# Redesigning a nanobody against a DUF1801 protein

The target is a DUF1801 domain-containing protein from a Chloroflexota bacterium.

Target sequence: MADFAAVHERLRAILVPYFGSLSVTKDGPNGVAVEYPGLEGKPWGFVAATRLGKSYVSYYLMSVYAMPDLLDSISPELRRRMQGKSCFNFTKVDESLMAELEALTAAGMARRDEMLALARAAEARRR

Starting nanobody, numbered sequentially along the chain: EVQLVESGGGVVQPGGSLRLSCVASRIKLADIIVAWYRQTPGNQRDWLATILPGGYTQYADSVKGRFTVSRDNAKNTVYLQMNSLRPEDTALYYCRDFFGRYWGQGTLVTVSS

Structure prediction before any mutation:
């Protein structure tokens, strides 16, 4: 088995700067999840997560799904690590890609008000 | 925007099980966030479960442990497995892209003795 624990720890480190401003709803060796405070347990409160898997380690980022223009500036290499429109998969620590993912995460976090507005609109469409 | 199509509803006794299906013909469901909802007359649709690309799942407290969302990429289908059904689970069930704007027809689940 590759060193997926080290990959997971590196991905977790991307989220640590936000632990003071987001609710940490899971933090263990197999996964971390962060959600907007006051919206814990709601799907529209979901922000980001990691998951240690069998074949790769995953990084889930809701902002790129909700605001896909965030992906306009990422490298082809990071794009190739995507599964669907919200998940990035890794089998090793590549610091260039980790730096890109950190920047992408920060760009999504900077658009928190837009994220919350989109989430509230999606919630309202339940009618 | 492509609407997703629900099926698999029916009449079942309390304690029974049903599996609902969510399909689309022009998009890969593996690429989107699919969410399940249900609605009773006069109420908003309640969120039940979500499955993200890559398999991350979330559940409402009211169904956690009884309902399981899953995806079969080969069949381009998302499922909602409903176990230990109760009369209060009677509703019209919908699947949708989480950020989508439109609802399909839904599939009716009736739980009665």
């Amino acid at each position: 088995m590759a060193d997926f624990a080290a990959v997971h720890e590196r991905l977790r480190a991307i989220l640590v700067p936000y632990f003071g401003s987001l609710s940490v709803t899971k933090d263990g060796p197999n996964g971390v999840a962060v959600e907007y405070p006051g919206l814990e347990g709601k799907p529209w409160g979901f922000v980001a997560a990691t998951r240690l898997g069998k074949s790769y380690v995953s990084y889930y980022l809701m902002s790129v799904y909700a605001m896909p223009d965030l992906l306009d500036s990422i490298s082809p290499e990071l794009r190739r690590r995507m599964q669907g429109k919200s998940c990035f998969n890794f089998t090793k620590v590549d610091e260039s890609l980790m730096a890109e993912l950190e920047a992408l995460t920060a760009a999504g976090m900077a658009r928190r008000d837009e994220m919350l507005a989109l989430a509230r609109a999606a919630e309202a469409r339940r009618r | 925007e492509v609407q997703l199509v629900e099926s698999g509803g029916g009449v079942v006794q309390p304690g029974g099980s049903l599996r609902l299906s969510c399909v689309a013909s022009r998009i890969k469901l593996a690429d989107i966030i699919v969410a399940w909802y249900r609605q009773t007359p006069g109420n908003q649709r309640d969120w039940l479960a979500t499955i993200l690309p890559g398999g991350y799942t979330q559940y409402a407290d009211s169904v956690k442990g009884r309902f399981t969302v899953s995806r079969d990429n080969a069949k381009n289908t998302v499922y909602l497995q409903m176990n230990s059904l109760r009369p209060e689970d009677t509703a019209l069930y919908y699947c949708r892209d989480f950020f989508g704007r439109y609802w399909g027809q839904g599939t009716l689940v009736t739980v009665s003795s």

All structures and binding outcomes here are computed, and none has been checked by experiment.

## Round 1

In the binder's CDR3, D97 hydrogen-bonds to target Y65, while F99 lies against target M62, Y65, A66 and A122. Is D97V/F99W something I'd regret ordering?

Probably; predicted binding gets worse. Tryptophan reaches target A119 but leaves M62, and valine cannot keep the hydrogen bond. Either replacement could be responsible.

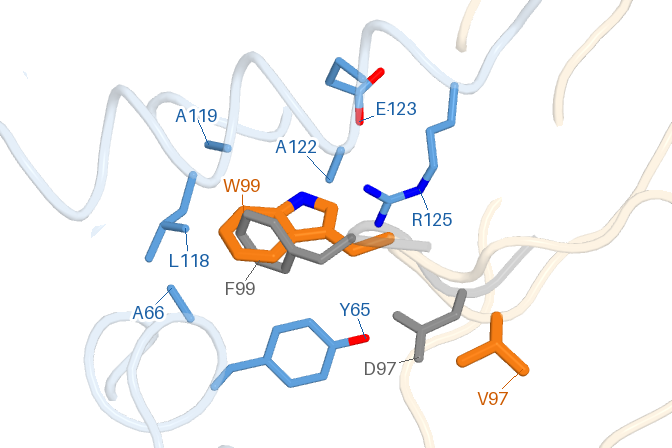
D97V/F99W near target Y65, A66 and A122, with old side chains gray, new ones orange and target residues blue. Here and below, any dashes link polar atoms that lie close in one sampled model; the text goes by what most predictions agree on, which may be fewer bonds.

## Round 2

Binder G54 in CDR2 makes backbone hydrogen bonds to target R51 and Y60, as G100 in CDR3 does to target R125. Is G54N/G100I an improvement or a regression over the running best?

A large predicted regression, with no reliable placement on the target. One of these sites may lack room for its new side chain.

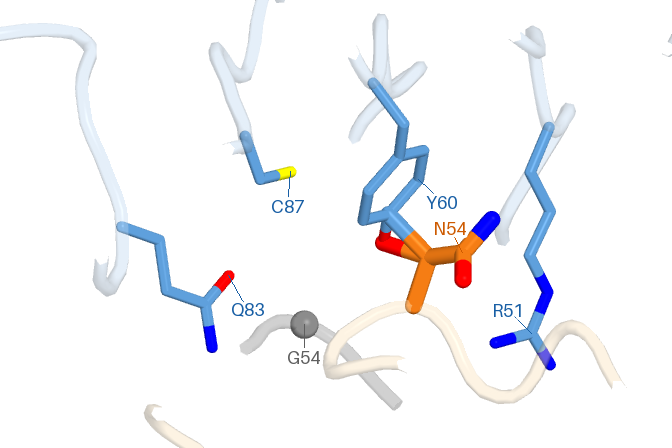
G54N beside target R51, Y60, Q83 and C87.

## Round 3

Binder F98 in CDR3 rests against target P43 and W44. Does F98L make this a better binder?

Yes, a far better one in the prediction, and it becomes the running best. Leucine touches the same residues, so the contacts alone do not explain the gain. A smaller, more flexible hydrophobic group may fit better than a rigid ring.

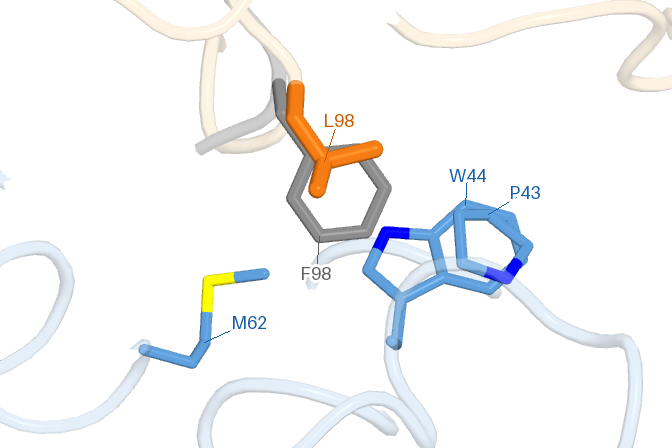
F98L beside target P43, W44 and M62.

## Round 4

Binder Y56 in CDR2 covers target F46, A49 and Y60, and binder R101 lies along target R125. Is Y56W/R101K predicted to bind more tightly than the running best?

No, binding is essentially unchanged, so the pair is set aside. Tryptophan adds target A33 and lysine keeps the R125 contact, suggesting that both sites tolerate a similar side chain.

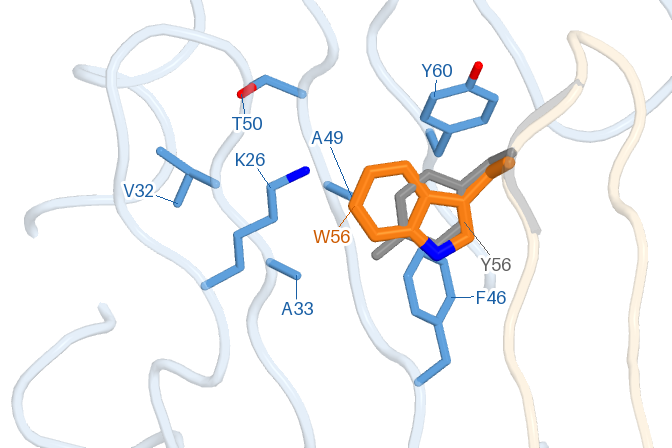
Y56W among target A33, F46, A49 and Y60.

## Round 5

Binder G54 bonds to target R51 and Y60, and binder F99 now touches target M62, Y65, A66 and L118. What's the verdict on G54R/F99W?

Unfavourable, with much weaker predicted binding and no convincing complex. Arginine would bring positive charge next to target R51, a plausible problem, although the bulkier tryptophan may contribute.

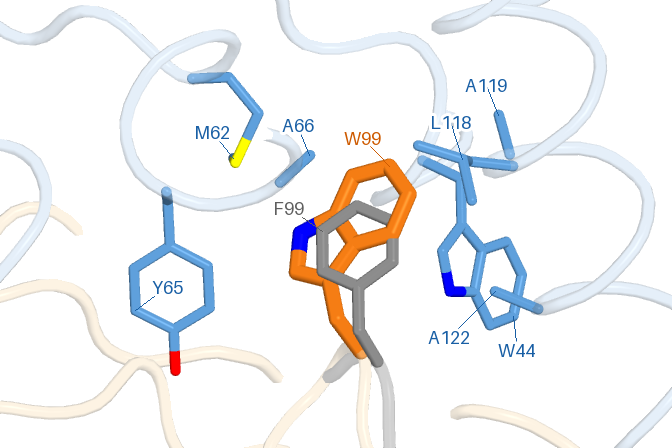
F99W near target M62, Y65, A66 and L118.

## Round 6

Binder R96 in CDR3 sits close to target R125, which carries the same charge. Is R96Y something I'd regret ordering?

Probably; modelled binding gets worse. Tyrosine removes the like-charge pairing and hydrogen-bonds to R125, so the contacts do not account for the loss. Arginine may help shape the binder's own loop.

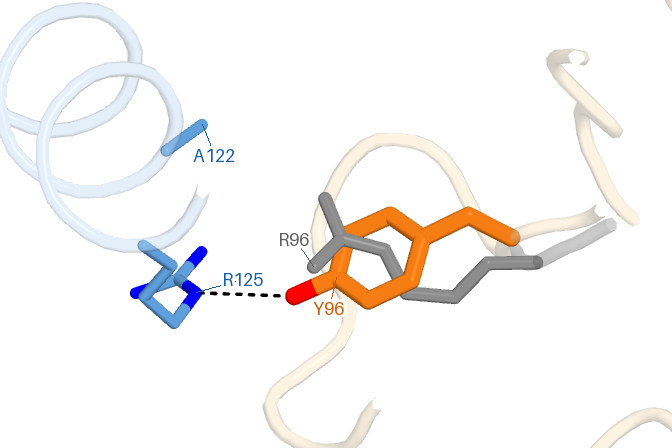
R96Y beside target A122 and R125.

## Round 7

Binder G54 bonds to target R51 and Y60, Y56 covers the patch around target F46, and R101 meets target R125. Is G54D/Y56W/R101K an improvement or a regression?

A predicted improvement, and all three replacements enter the running best. Aspartate forms a salt bridge with target R51, hydrogen-bonds to Y60 and touches Q83. Tryptophan extends to R51, while lysine stays on R125.

Since Y56W/R101K alone was neutral in round 4, G54D appears decisive, perhaps with help from the tryptophan. A short acid complements the neighbouring arginine and tyrosine.

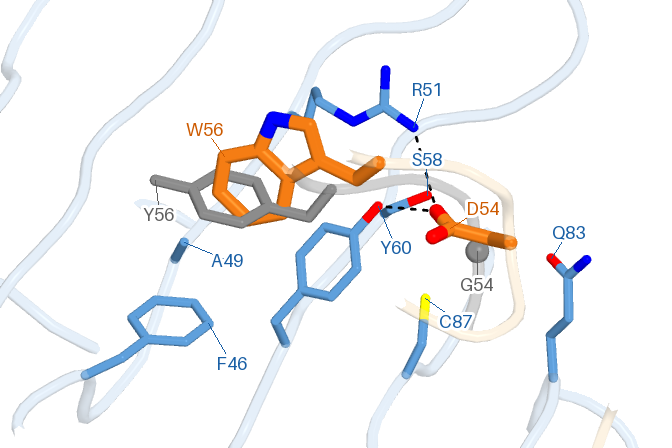
G54D and Y56W near target F46, R51, Y60 and Q83.

## Round 8

Binder D97 still hydrogen-bonds to target Y65. Does D97Y make this a better binder?

No, a far worse one by prediction, with no dependable binding position. Together with round 1, this suggests the site needs a small hydrogen-bond acceptor.

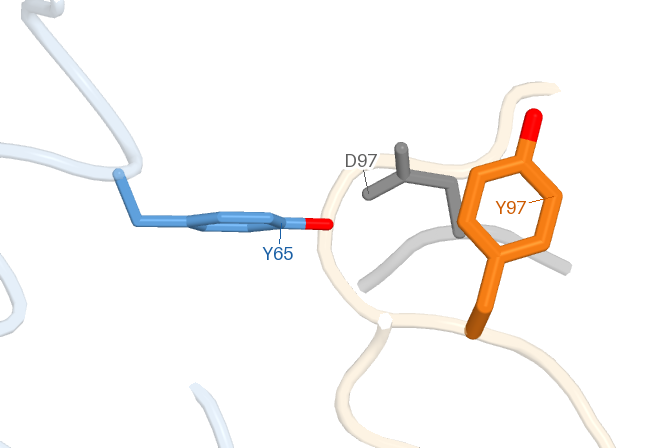
D97Y beside target Y65.

## Round 9

Binder A30 in CDR1 only grazes target G84, and L52 in CDR2 leans on target Y60. Is A30K/L52E expected to bind more tightly than the running best?

No, binding is essentially unchanged, and neither is kept. Lysine remains peripheral. Glutamate holds the Y60 contact and hydrogen-bonds to target S86, a gain perhaps offset by the cost of shielding its charge from water.

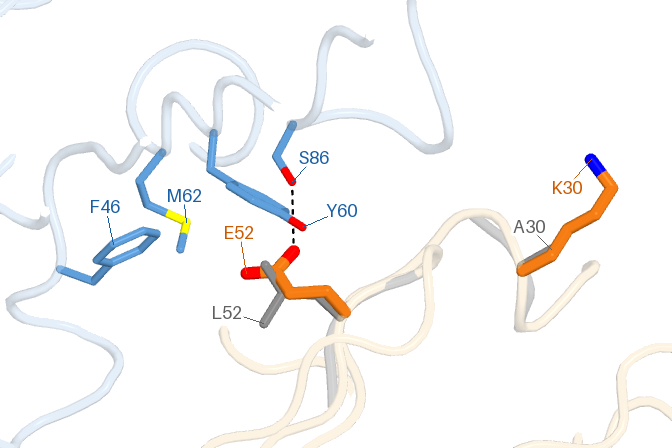
A30K/L52E, with target F46, Y60, M62 and S86.

## Round 10

Binder I33 in CDR1 touches target M62 and Y65, L52 meets target Y60, and G100 now just brushes target R125. What's the verdict on I33L/L52E/G100P?

Unfavourable, with weaker predicted binding. Leucine preserves the old contacts, glutamate again reaches target S86, and the proline backbone bonds to R125, but binder F99 loses target A122. L52E was tolerated in round 9, so suspicion falls on the altered shape at 33 or the stiffer backbone at 100.

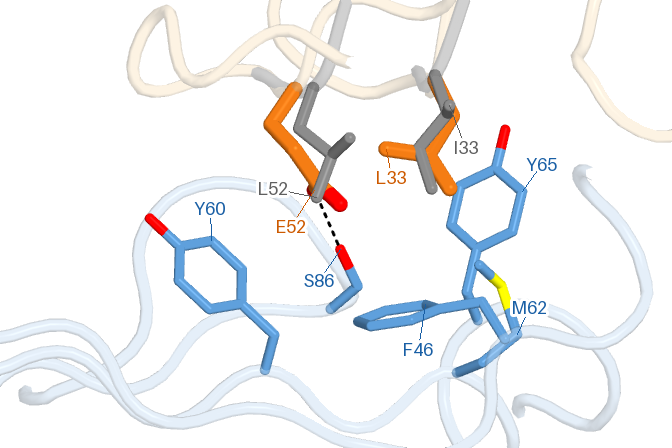
I33L and L52E near target Y60, M62, Y65 and S86.

## Round 11

Binder D97 bonds to target Y65, F99 nestles among target W44, Y65, A66, L118 and A122, and K101 meets target R125. Is D97V/F99L/K101Q something I'd regret ordering?

Probably; predicted binding gets far worse, and the docking becomes uncertain. Removing the hydrogen bond and shrinking the ring could both hurt, but the three effects cannot be separated.

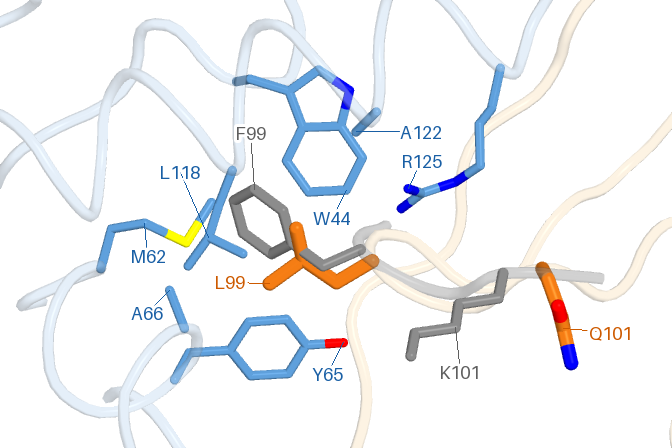
F99L and K101Q near target W44, Y65, L118 and R125.

## Round 12

Binder I33 lies against target M62 and Y65, and P53 in CDR2 against target G84. Is I33F/P53N an improvement or a regression?

A large predicted regression. Phenylalanine adds target F46 and S86, and asparagine bonds to the backbone of target Q83. Meanwhile, binder D31 loses target K85 and binder F99 loses target W44, so the larger side chains may disturb the surrounding fit.

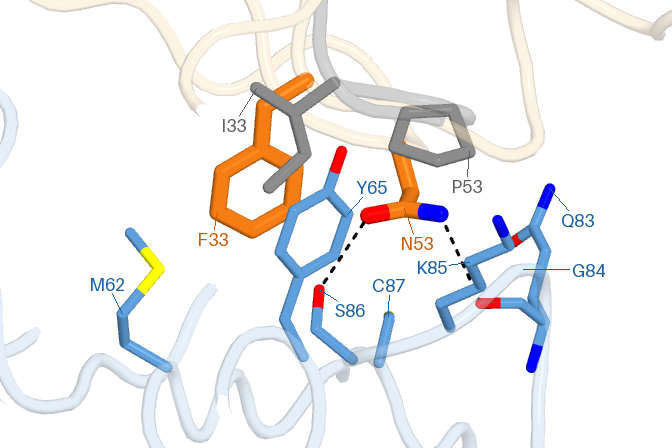
I33F/P53N near target M62, Y65, Q83 and S86.

## Round 13

Binder I32 in CDR1 skims target Y65, while D54 pairs with target R51 and Y60. Does I32W/D54H make this a better binder?

No, a far worse one in the model. Tryptophan meets target K85, and histidine keeps the Y60 hydrogen bond but gives up the salt bridge. Losing the acid may matter, as may the added bulk in CDR1.

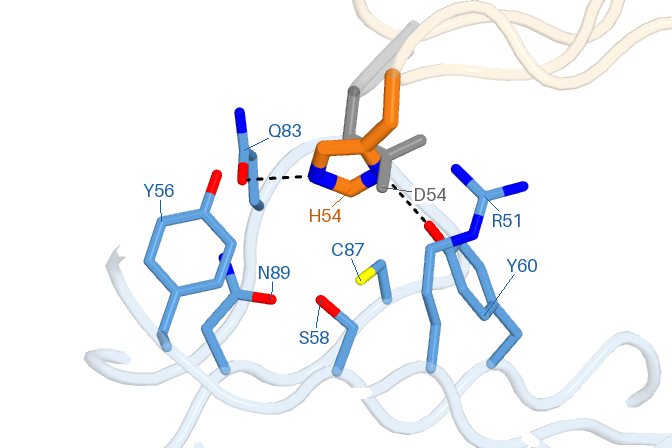
D54H beside target R51, Y60 and C87.

## Round 14

Binder K28 has no lasting target contact, W56 spans target F46, A49, R51 and Y60, and L98 touches target P43. Is K28N/W56F/L98A predicted to bind more tightly than the running best?

No; binding is far weaker, with no trustworthy arrangement of the complex. Trimming hydrophobic side chains at two contact sites is a likelier cause than changing K28.

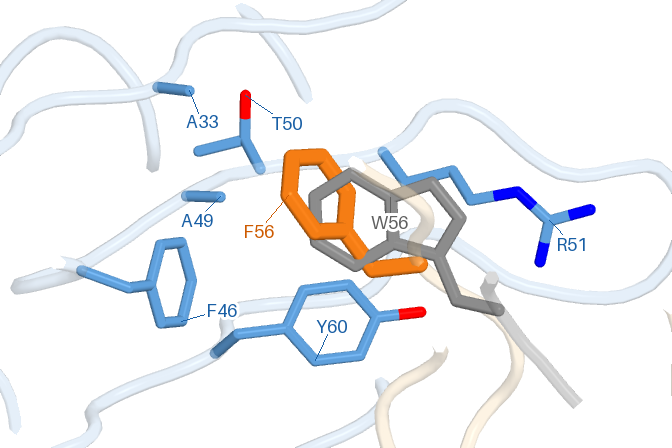
W56F near target F46, A49, R51 and Y60.

## Round 15

Binder L98 sits against target P43. What's the verdict on L98S?

Unfavourable: predicted binding drops sharply, and the binder finds no convincing position. Small, polar serine probably leaves this hydrophobic spot unfilled, which could also explain the result with alanine in round 14.

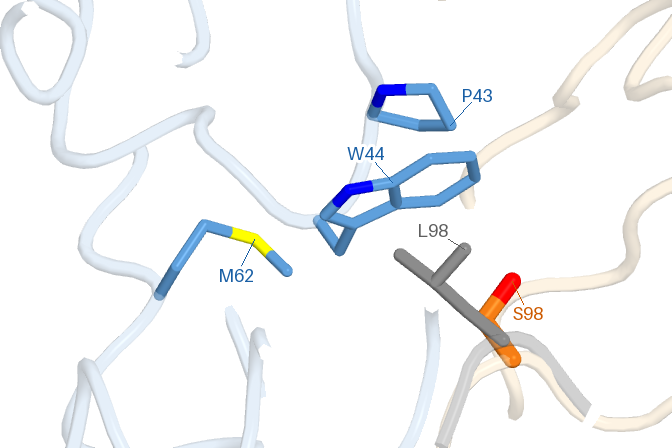
L98S laid onto the earlier design's pose, beside target P43, W44 and M62.

## Round 16

Binder P53 touches target G84, and Q58 in CDR2 makes only glancing contact with target P43 and F46. Is P53S/Q58N something I'd regret ordering?

No, it improves predicted binding and becomes the running best. Serine stays against G84, while asparagine has no consistent target contact. Binder D54 gains target C87 and binder L98 gains target W44, although the R51 salt bridge disappears. CDR2 may settle more comfortably, but neither replacement can be credited alone.

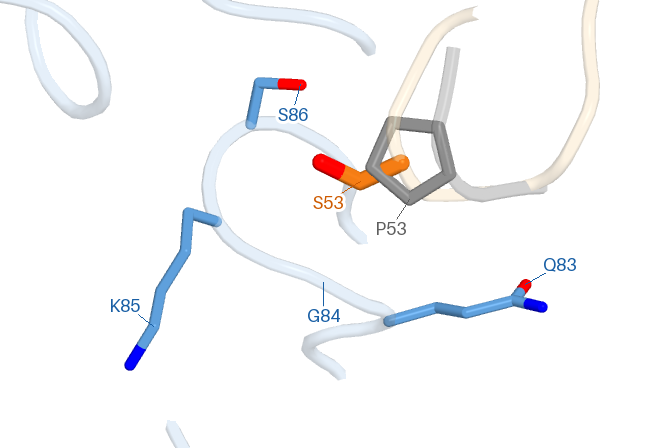
P53S beside target Q83, G84, K85 and S86.

## Round 17

Binder L52 leans on target Y60. Is L52I an improvement or a regression?

Neither; it is predicted to perform on par, so leucine stays. Isoleucine adds target F46 without evident benefit, suggesting again that this position is permissive.

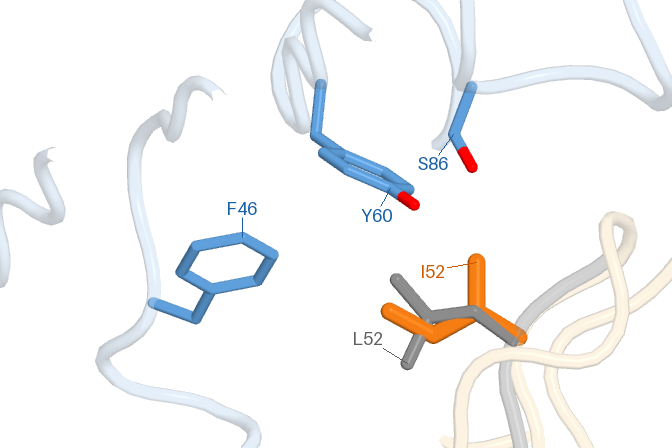
L52I near target F46, Y60 and S86.

## What does this target want from a binder?

The best design overall comes from round 16. It carries P53S/G54D/Y56W/Q58N/F98L/R101K and is predicted to bind far better than the start.

Final sequence: EVQLVESGGGVVQPGGSLRLSCVASRIKLADIIVAWYRQTPGNQRDWLATILSDGWTNYADSVKGRFTVSRDNAKNTVYLQMNSLRPEDTALYYCRDLFGKYWGQGTLVTVSS

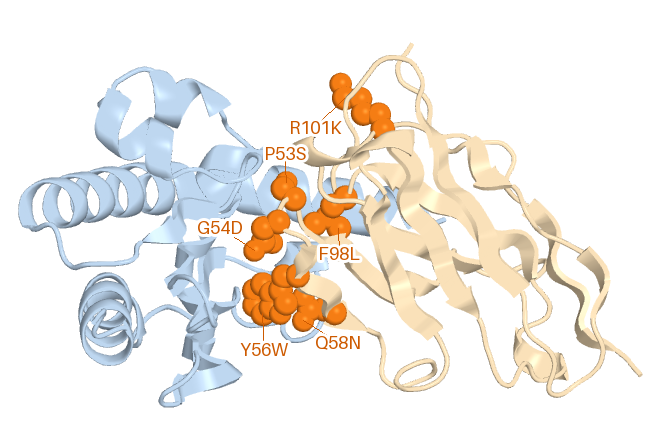
The final complex, with the target pale blue, the binder pale orange and side chains that differ from the start as orange spheres.

In CDR3, the predictions favor a medium-sized aliphatic side chain at binder 98, against target P43 and W44. They also favor keeping D97 bonded to target Y65 and F99 in the hydrophobic patch around Y65, A66 and L118.

In CDR2, they favor aspartate at 54, bonded to target Y60, though its salt bridge seems dispensable. Tyrosine or tryptophan at 56 covers target F46, A49 and Y60, and serine at 53 does well alongside asparagine at 58. Position 52 allows some variety.

Binder I33 rests on target M62 and Y65, while framework residues Y37, Q44, R45 and W103 hold the target's R125–R127 end. The framework positions were never varied.

The clearest things to avoid, by prediction, are serine at 98 and tyrosine at 96 or 97. Replacements at 33, 99 and 100 appear only in losing combinations, so they call for caution. Extra contacts alone do not promise better predicted binding.